Designing a minibinder against the aminotransferase AlaC

The target is glutamate-pyruvate aminotransferase AlaC from Syntrophorhabdus sp. PtaB.Bin047, possibly a single domain of it.

Target sequence: MLCEGLYRLGWEVEKPKATMFVWAKIPEKYAAMGSVEFSKLLLTEAKVATSPGVGFGEFGEGYVRFALVENEHRIKQAVKGIRGFLHPTGRS

Starting binder sequence: SNEPVFDLGPAATRREALANIAVQKSMAEEAGAARLLRRVRRIEREARDGRLSNRDIMRRLRAARRAYFRSQ

The predicted pose of the binder on its target:
């Protein structure tokens, strides 16, 4: 559900096998700022909380982690918020 | 309501907890959110002093974040 929504926005991530966590590679456009700053942007601009990947060691840099403990309506809200962040001109 | 989607996950390591502090500190600085910044800096100071477990850090960050977004 989250992964499918992100895919439609051009942000492809691997589906988790059996966990509530989704590890998402930072889109190339934003990769240079690093995971702390990208996580901050998602929080402020999309109102979506993630954990910055650098917190998991140097191999975790370049990623953010979603903790999917939310109902379907809130997940759809997250995808909508991320859409507005990734595509700020909004094509209706 | 105004709260972000998804809660913060657990932090198994100090590196994870510190990274989450950095996110909220960066947000508070950018927004000019003085009350949130003071709370986050206190958490950071107590963590540096060895007075907080990773669980305590995350619990306090979640509470500070919740209070901030509810006040918006």
């Amino acid at each position: 559900m989250l992964c499918e929504g992100l895919y439609r926005l051009g942000w492809e991530v691997e589906k988790p096998k059996a966990t509530m966590f989704v590890w998402a590679k930072i889109p190339e456009k934003y990769a240079a700022m690093g995971s702390v700053e990208f996580s901050k942007l998602l929080l402020t601009e999309a109102k979506v909380a993630t954990s910055p990947g650098v917190g998991f060691g140097e191999f975790g840099e370049g990623y953010v982690r979603f903790a999917l403990v939310e109902n379907e309506h809130r997940i759809k809200q997250a995808v909508k918020g991320i859409r507005g962040f990734l595509h700020p001109t909004g094509r209706s | 309501s105004n709260e972000p989607v998804f809660d913060l996950g657990p932090a198994a390591t100090r590196r994870e907890a510190l990274a989450n502090i950095a996110v909220q500190k960066s947000m508070a600085e950018e927004a000019g959110a003085a009350r949130l910044l003071r709370r986050v800096r206190r958490i950071e100071r107590e963590a540096r002093d060895g007075r907080l477990s990773n669980r305590d850090i995350m619990r306090r960050l979640r509470a500070a974040r919740r209070a901030y977004f509810r006040s918006q």

Every structure and outcome here is a computed prediction, and nothing has been measured in a lab.

Is binding diminished with aspartate in place of the binder's Val23?

Prediction: Yes, severely. Val23, in the first helix, rests against the target's Val36, Ser39, Lys40 and Pro52. With aspartate, no reliable bound arrangement emerges, probably because burying a charge in this largely nonpolar patch is costly. The starting design remains the template for the next swap.

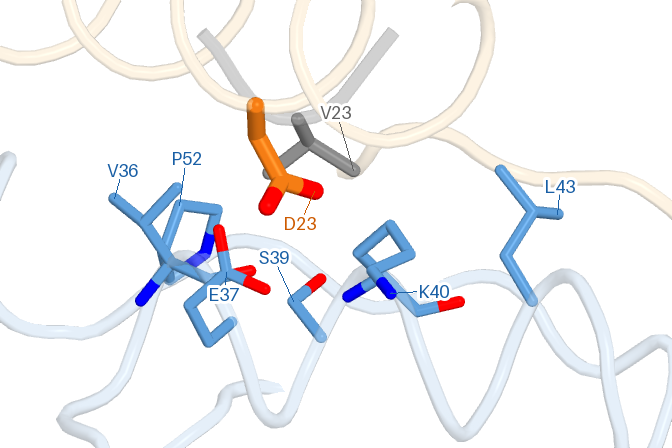
Aspartate in place of Val23, overlaid on the template's pose near target Val36, Ser39, Lys40 and Pro52, with the old side chain gray, the new orange and the target's residues blue. Only one of the repeated predictions is pictured each time, with dashes for its possible hydrogen bonds; a bond that most other predictions lack is treated as absent in the text.

Gain, loss or no change from leucine in place of the binder's Asp7?

Prediction: Gain. Asp7, in the N-terminal loop, only grazes the target. Leucine settles against target Val48, Phe66, Glu70 and Ile75, and its backbone hydrogen-bonds to that of Ala49 and Ala67. The binder's Phe6, which began in this pocket, shifts to target Ala49. Leucine seems to suit the hydrophobic pocket while letting the backbone pair up, and this candidate becomes the template.

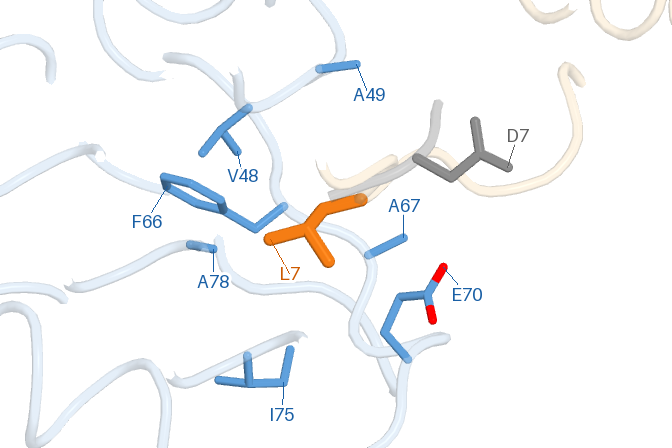
Leucine in place of Asp7 among target Val48, Phe66, Glu70 and Ile75, with the old binder overlaid on the new pose.

Would proline in place of the binder's Leu8, with methionine in place of Arg15, alter binding?

Prediction: Yes, it is much weaker. Proline keeps the loop's contacts with target Ala49, Thr50 and Ser51, but the binder's Leu7 loses target Ile75. In the first helix, methionine retains target Gly55 while giving up Gly57 and arginine's hydrogen bond to the Val54 backbone. A stiffened loop or the missing bond could be responsible, and neither swap is kept.

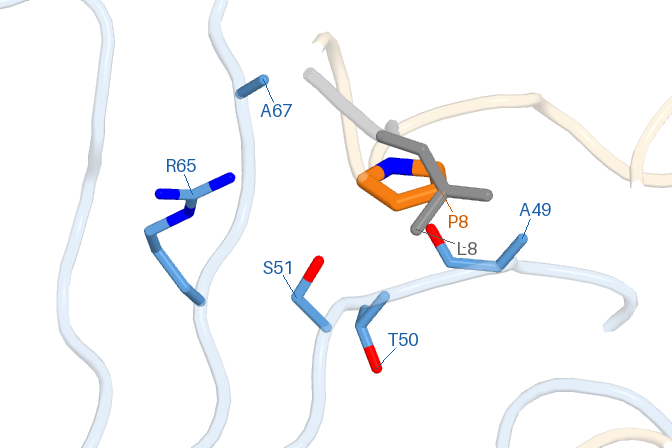
Proline in place of Leu8 beside target Ala49, Thr50, Ser51 and Arg65.

Is binding preserved with aspartate in place of the binder's Arg39 and valine in place of Ile57?

Prediction: Preserved and improved. These positions, in the second and third helices, make no lasting contact with the target before or after, and the binder's Leu8 even loses target Ser51. The contacts do not explain the gain or assign it to either swap. Both join the template.

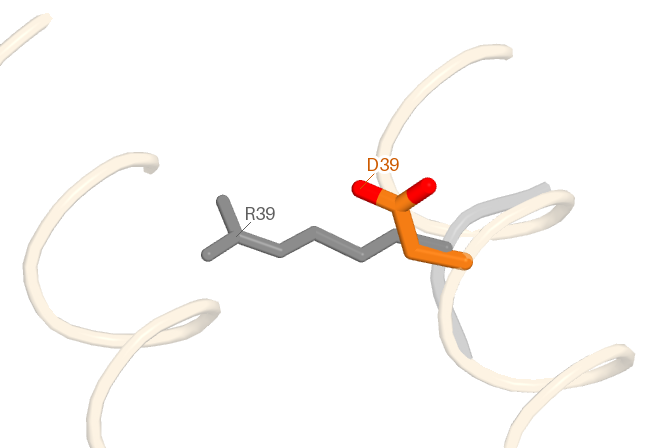
Aspartate in place of Arg39, with no target residue near enough to draw.

Does leucine in place of the binder's Phe6 leave binding intact?

Prediction: No, it impairs binding badly. Phe6 leans on target Ala49, whereas leucine only brushes Ala49, Val69 and Glu70. Farther off, the binder's Ala22, Ser26 and Phe69 lose their hold on target Val36, Glu37 and Leu43, respectively. The loop swap may unsettle the helices, so it is dropped.

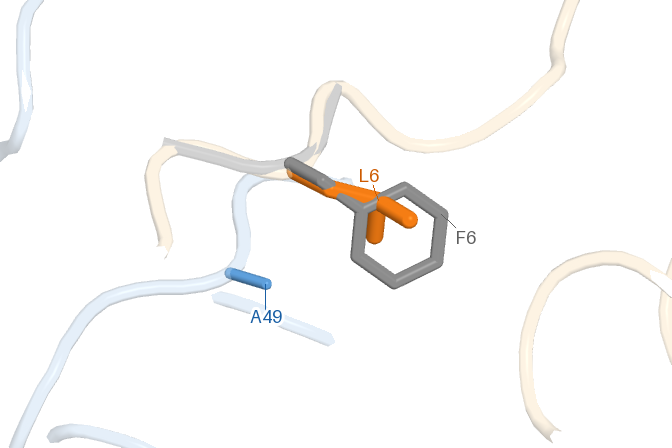
Leucine in place of Phe6 beside target Ala49.

Is binding diminished with glutamine in place of the binder's Glu30?

Prediction: Yes, greatly. Glu30, in the first helix, forms a salt bridge with target Lys40. Glutamine is similar in size but uncharged, and merely skims target Thr44. The same helix also loses its contacts with target Val36 and Glu37, suggesting that the charge pair holds it in position. The template keeps Glu30.

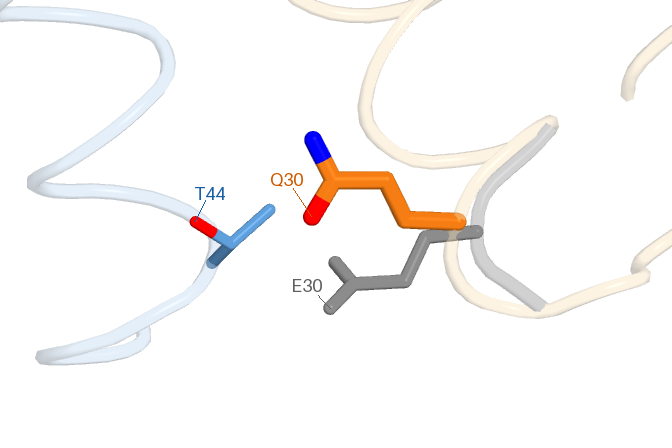
Glutamine in place of Glu30 near target Thr44, with the old binder overlaid on the new pose.

Gain, loss or no change from asparagine in place of the binder's Pro4 and glutamine in place of Ala19?

Prediction: A large loss. Pro4, in the loop, lies against target Leu43 and Lys47, while Ala19, in the first helix, lightly meets Val36, Pro52, Val54 and Gly55. The candidate finds no convincing pose and is set aside. Asparagine may loosen the loop, or glutamine may crowd the target, but their effects cannot be separated.

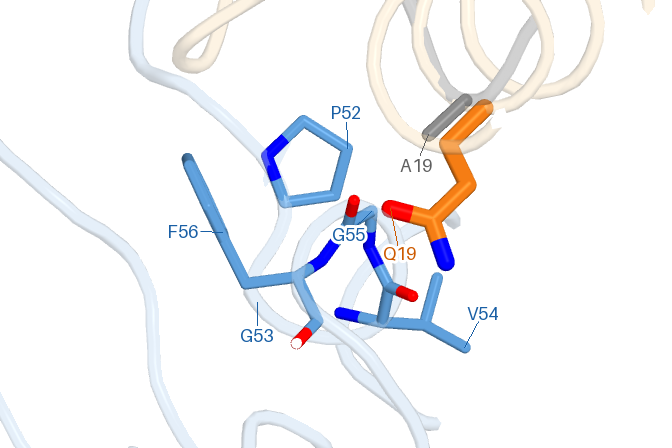
Glutamine in place of Ala19, overlaid on the template's pose near target Pro52, Val54, Gly55 and Phe56.

Would glutamine in place of the binder's Ser26, with aspartate in place of Glu30, change how it binds?

Prediction: Yes, it binds far more weakly. Glutamine still touches target Lys40 but lacks serine's hydrogen bond to target Glu37. Aspartate keeps the negative charge yet forms no salt bridge with Lys40, perhaps because it is too short. The binder's Met27 also slips off target Lys40 and Thr44. Either swap could be to blame, and the template stands.

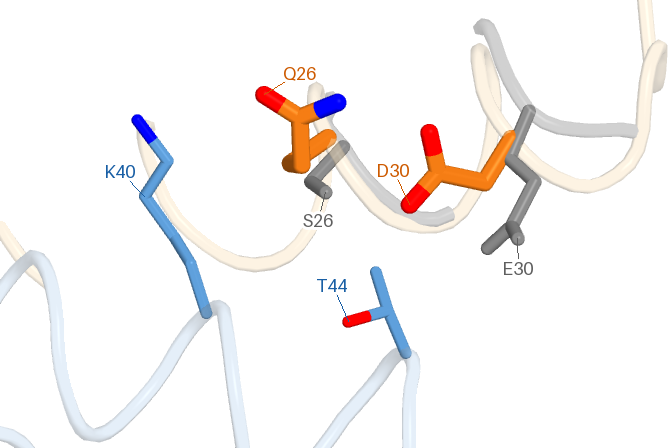
Glutamine in place of Ser26 and aspartate in place of Glu30 near target Lys40 and Thr44, with the old binder overlaid on the new pose.

Is binding preserved with isoleucine in place of the binder's Arg65?

Prediction: Yes, essentially preserved. At this third-helix position, both side chains touch target Leu43, so the contact probably depends on nonpolar carbons more than on charge. With no clear gain, the template keeps arginine.

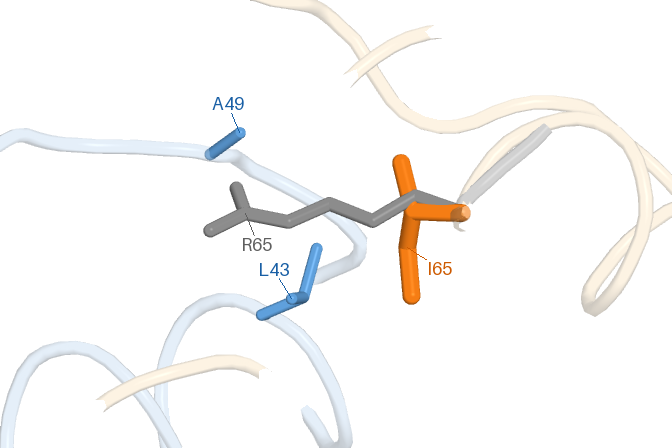
Isoleucine in place of the binder's Arg65 near target Leu43 and Ala49.

Does binding stay intact with glutamate in place of the binder's Val5 and isoleucine in place of Ala22?

Prediction: No, it is heavily impaired. Val5 pairs its backbone with target Lys47 and Ala49 and nestles against Arg74, Gln77 and Ala78. Ala22, in the first helix, meets target Val36. No dependable pose remains to show whether the added charge or the added bulk matters more, and both swaps are discarded.

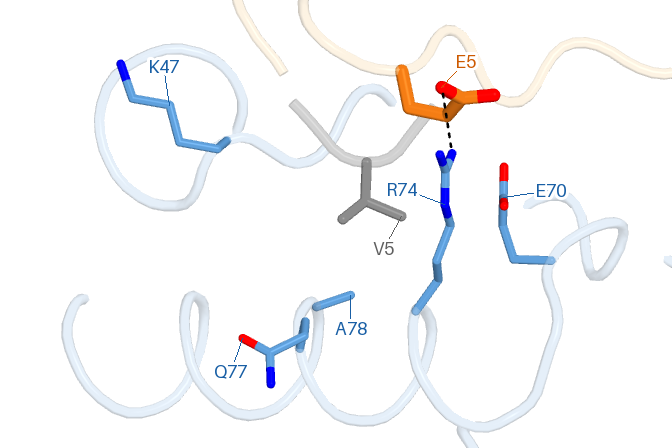
Glutamate in place of Val5 near target Lys47, Arg74, Gln77 and Ala78.

Is binding diminished with alanine in place of the binder's Leu7?

Prediction: Yes, diminished. Alanine loses leucine's pocket contacts and backbone hydrogen bonds, only grazing target Glu70. The binder's Phe6 returns to target Val48 and Phe66, and its Leu8 leaves target Ala49 and Thr50. Like aspartate, alanine apparently cannot anchor the loop in this pocket, so Leu7 stays.

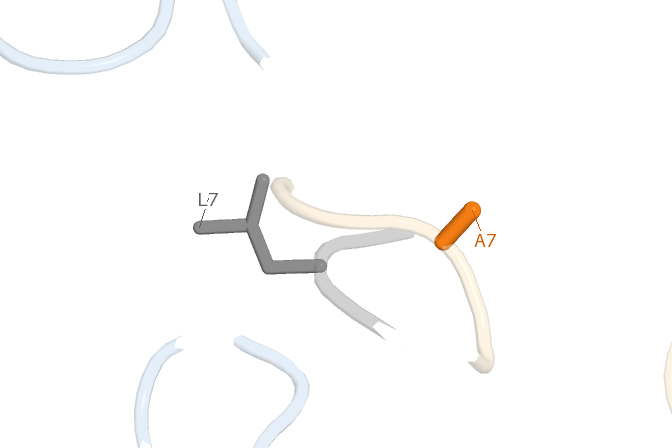
Alanine in place of Leu7, with the old binder overlaid on the new pose and no target residue near enough to draw.

Gain, loss or no change from aspartate in place of the binder's Glu30 and asparagine in place of Gly50?

Prediction: A steep loss, with no trustworthy pose. Gly50 sits in a loop with no regular target contact, whereas Glu30 pairs with target Lys40. Shortening the acid is again suspect, though replacing a flexible glycine could also strain the binder. Neither swap is carried forward.

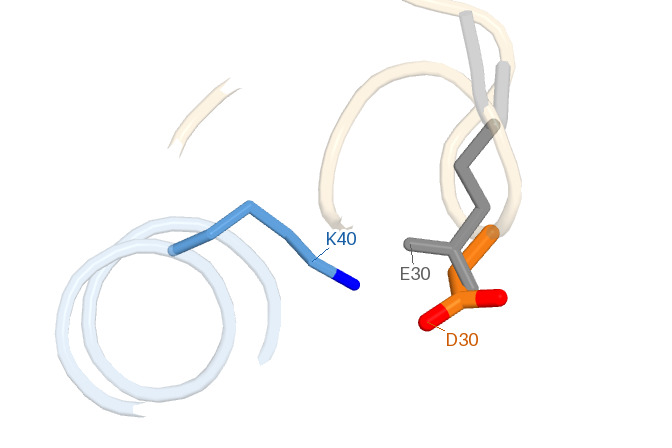
Aspartate in place of Glu30, overlaid on the template's pose near target Lys40.

Would asparagine in place of the binder's Phe6 make any difference to binding?

Prediction: Yes, it binds more strongly. Asparagine gives up phenylalanine's packing against target Ala49 and only brushes Ala49, Val69 and Glu70. Next door, the binder's Leu8 gains a backbone hydrogen bond to target Ala49 and regains Ser51. Leucine at position 6 made equally faint contacts and fared badly, so the benefit may lie in the loop shape that asparagine allows. This candidate becomes the template.

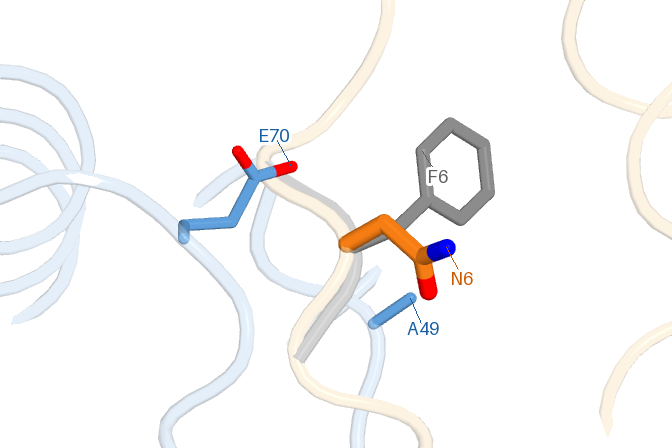
Asparagine in place of Phe6 near target Ala49 and Glu70.

Is binding preserved with leucine in place of the binder's Asn6 and phenylalanine in place of Leu36?

Prediction: No, it is reduced. Leucine rests on target Ala49, but the binder's Leu8 loses its backbone bond to Ala49 and its contact with Ser51. Position 36, in the second helix, has no persistent target contact either way. The loss fits the earlier result for leucine at position 6, although phenylalanine may contribute. The template is unchanged.

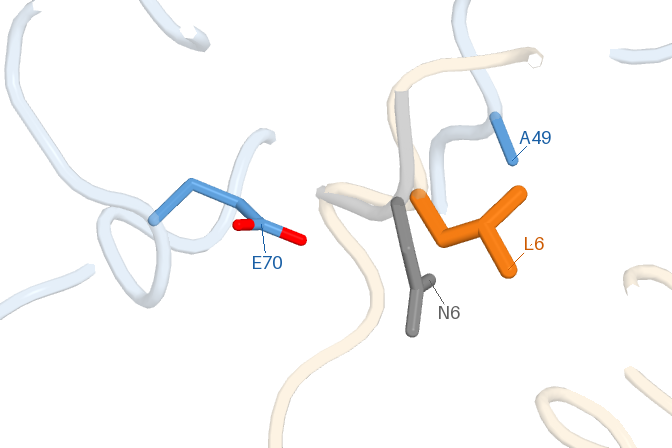
Leucine in place of Asn6 near target Ala49 and Glu70.

Does aspartate in place of the binder's Ala19 leave binding intact?

Prediction: No, binding suffers badly. Alanine sits lightly against target Val36, Pro52, Val54 and Gly55, while aspartate yields no credible complex. Together with the earlier glutamine candidate, this suggests little room for a larger, polar side chain. Ala19 stays.

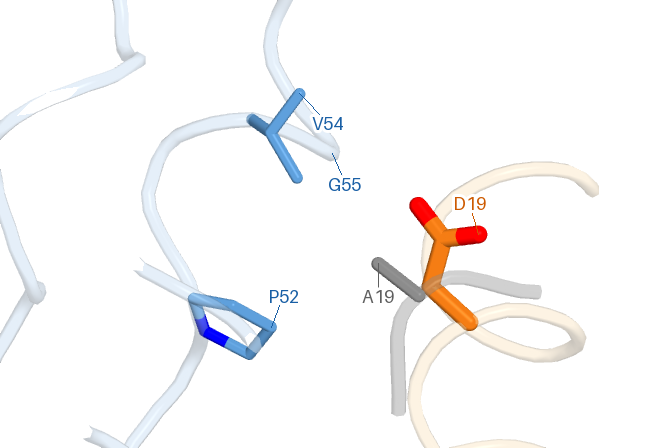
Aspartate in place of Ala19 near target Pro52, Val54 and Gly55.

Is binding diminished with serine in place of the binder's Asn20 and isoleucine in place of Glu30?

Prediction: Yes, sharply, and no clear pose emerges. Asn20, in the first helix, only skims target Thr50, Ser51 and Pro52. Isoleucine cannot replace Glu30's salt bridge to target Lys40, which is the likelier cause, though serine is not tested alone. Both swaps are dropped.

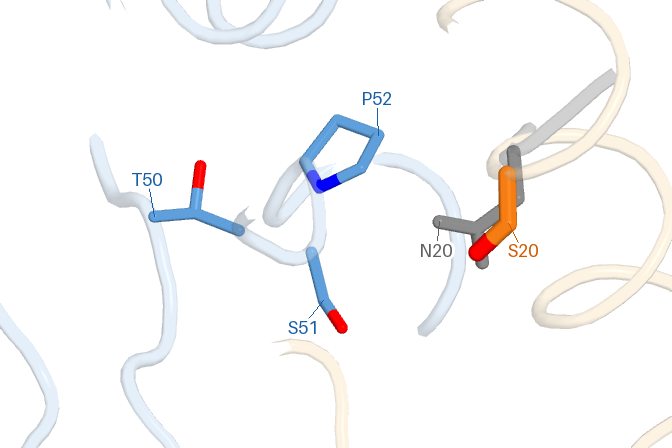
Serine in place of Asn20 near target Thr50, Ser51 and Pro52.

Gain, loss or no change from methionine in place of the binder's Gly9?

Prediction: Essentially no change. Glycine, in the loop, hardly meets the target, while methionine reaches target Met20, Phe21 and Val69. However, the binder's Leu7 loses target Ile75, and its Leu8 loses the backbone bond to target Ala49. The gains and losses may cancel, and the template keeps glycine.

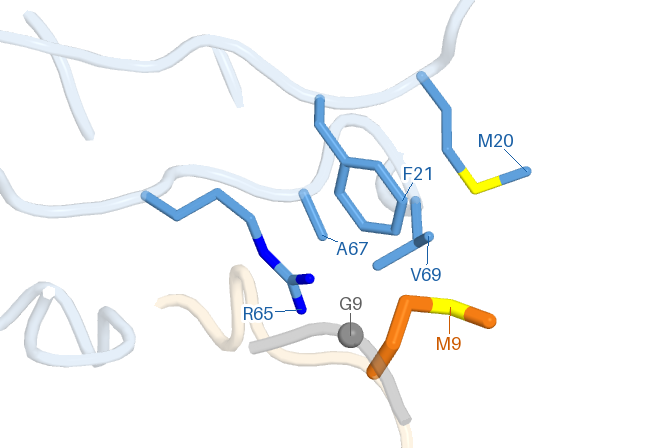
Methionine in place of Gly9 near target Met20, Phe21 and Val69.

The best design overall carries asparagine in place of Phe6, leucine in place of Asp7, aspartate in place of Arg39 and valine in place of Ile57. It is predicted to bind far better than the starting design, with a confidently modelled interface.

Final binder sequence: SNEPVNLLGPAATRREALANIAVQKSMAEEAGAARLLRDVRRIEREARDGRLSNRDVMRRLRAARRAYFRSQ

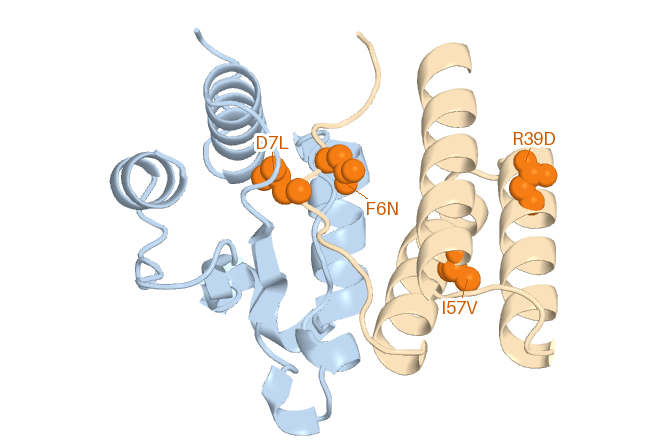
The whole final complex, with the target pale blue, the binder pale orange and the side chains that differ from the start as orange spheres.

The predictions favor a binder that holds this target with both a loop and a helix. In the loop, Val5, Leu7 and Leu8 pair their backbones with target Lys47, Ala49 and Ala67. Position 7 wants a sizable hydrophobic side chain, such as leucine, for the pocket lined by target Val48, Phe66 and Ile75. Position 6 does best with asparagine among the residues tried, and leucine there is disfavored. Extra hydrophobic contact at position 9 brings no net gain.

Along the first helix, the predictions favor small Ala19 near target Pro52, nonpolar Val23 against target Val36 and Pro52, and Glu30, with the charge and reach to pair with target Lys40. Avoid aspartate at positions 19 and 23, and keep the glutamate at 30, since every candidate lacking it fares much worse. The binder's Pro4, Val5, Leu8, Arg15, Ala22 and Ser26 are also prudent to keep, though the evidence against changing them comes only from paired swaps.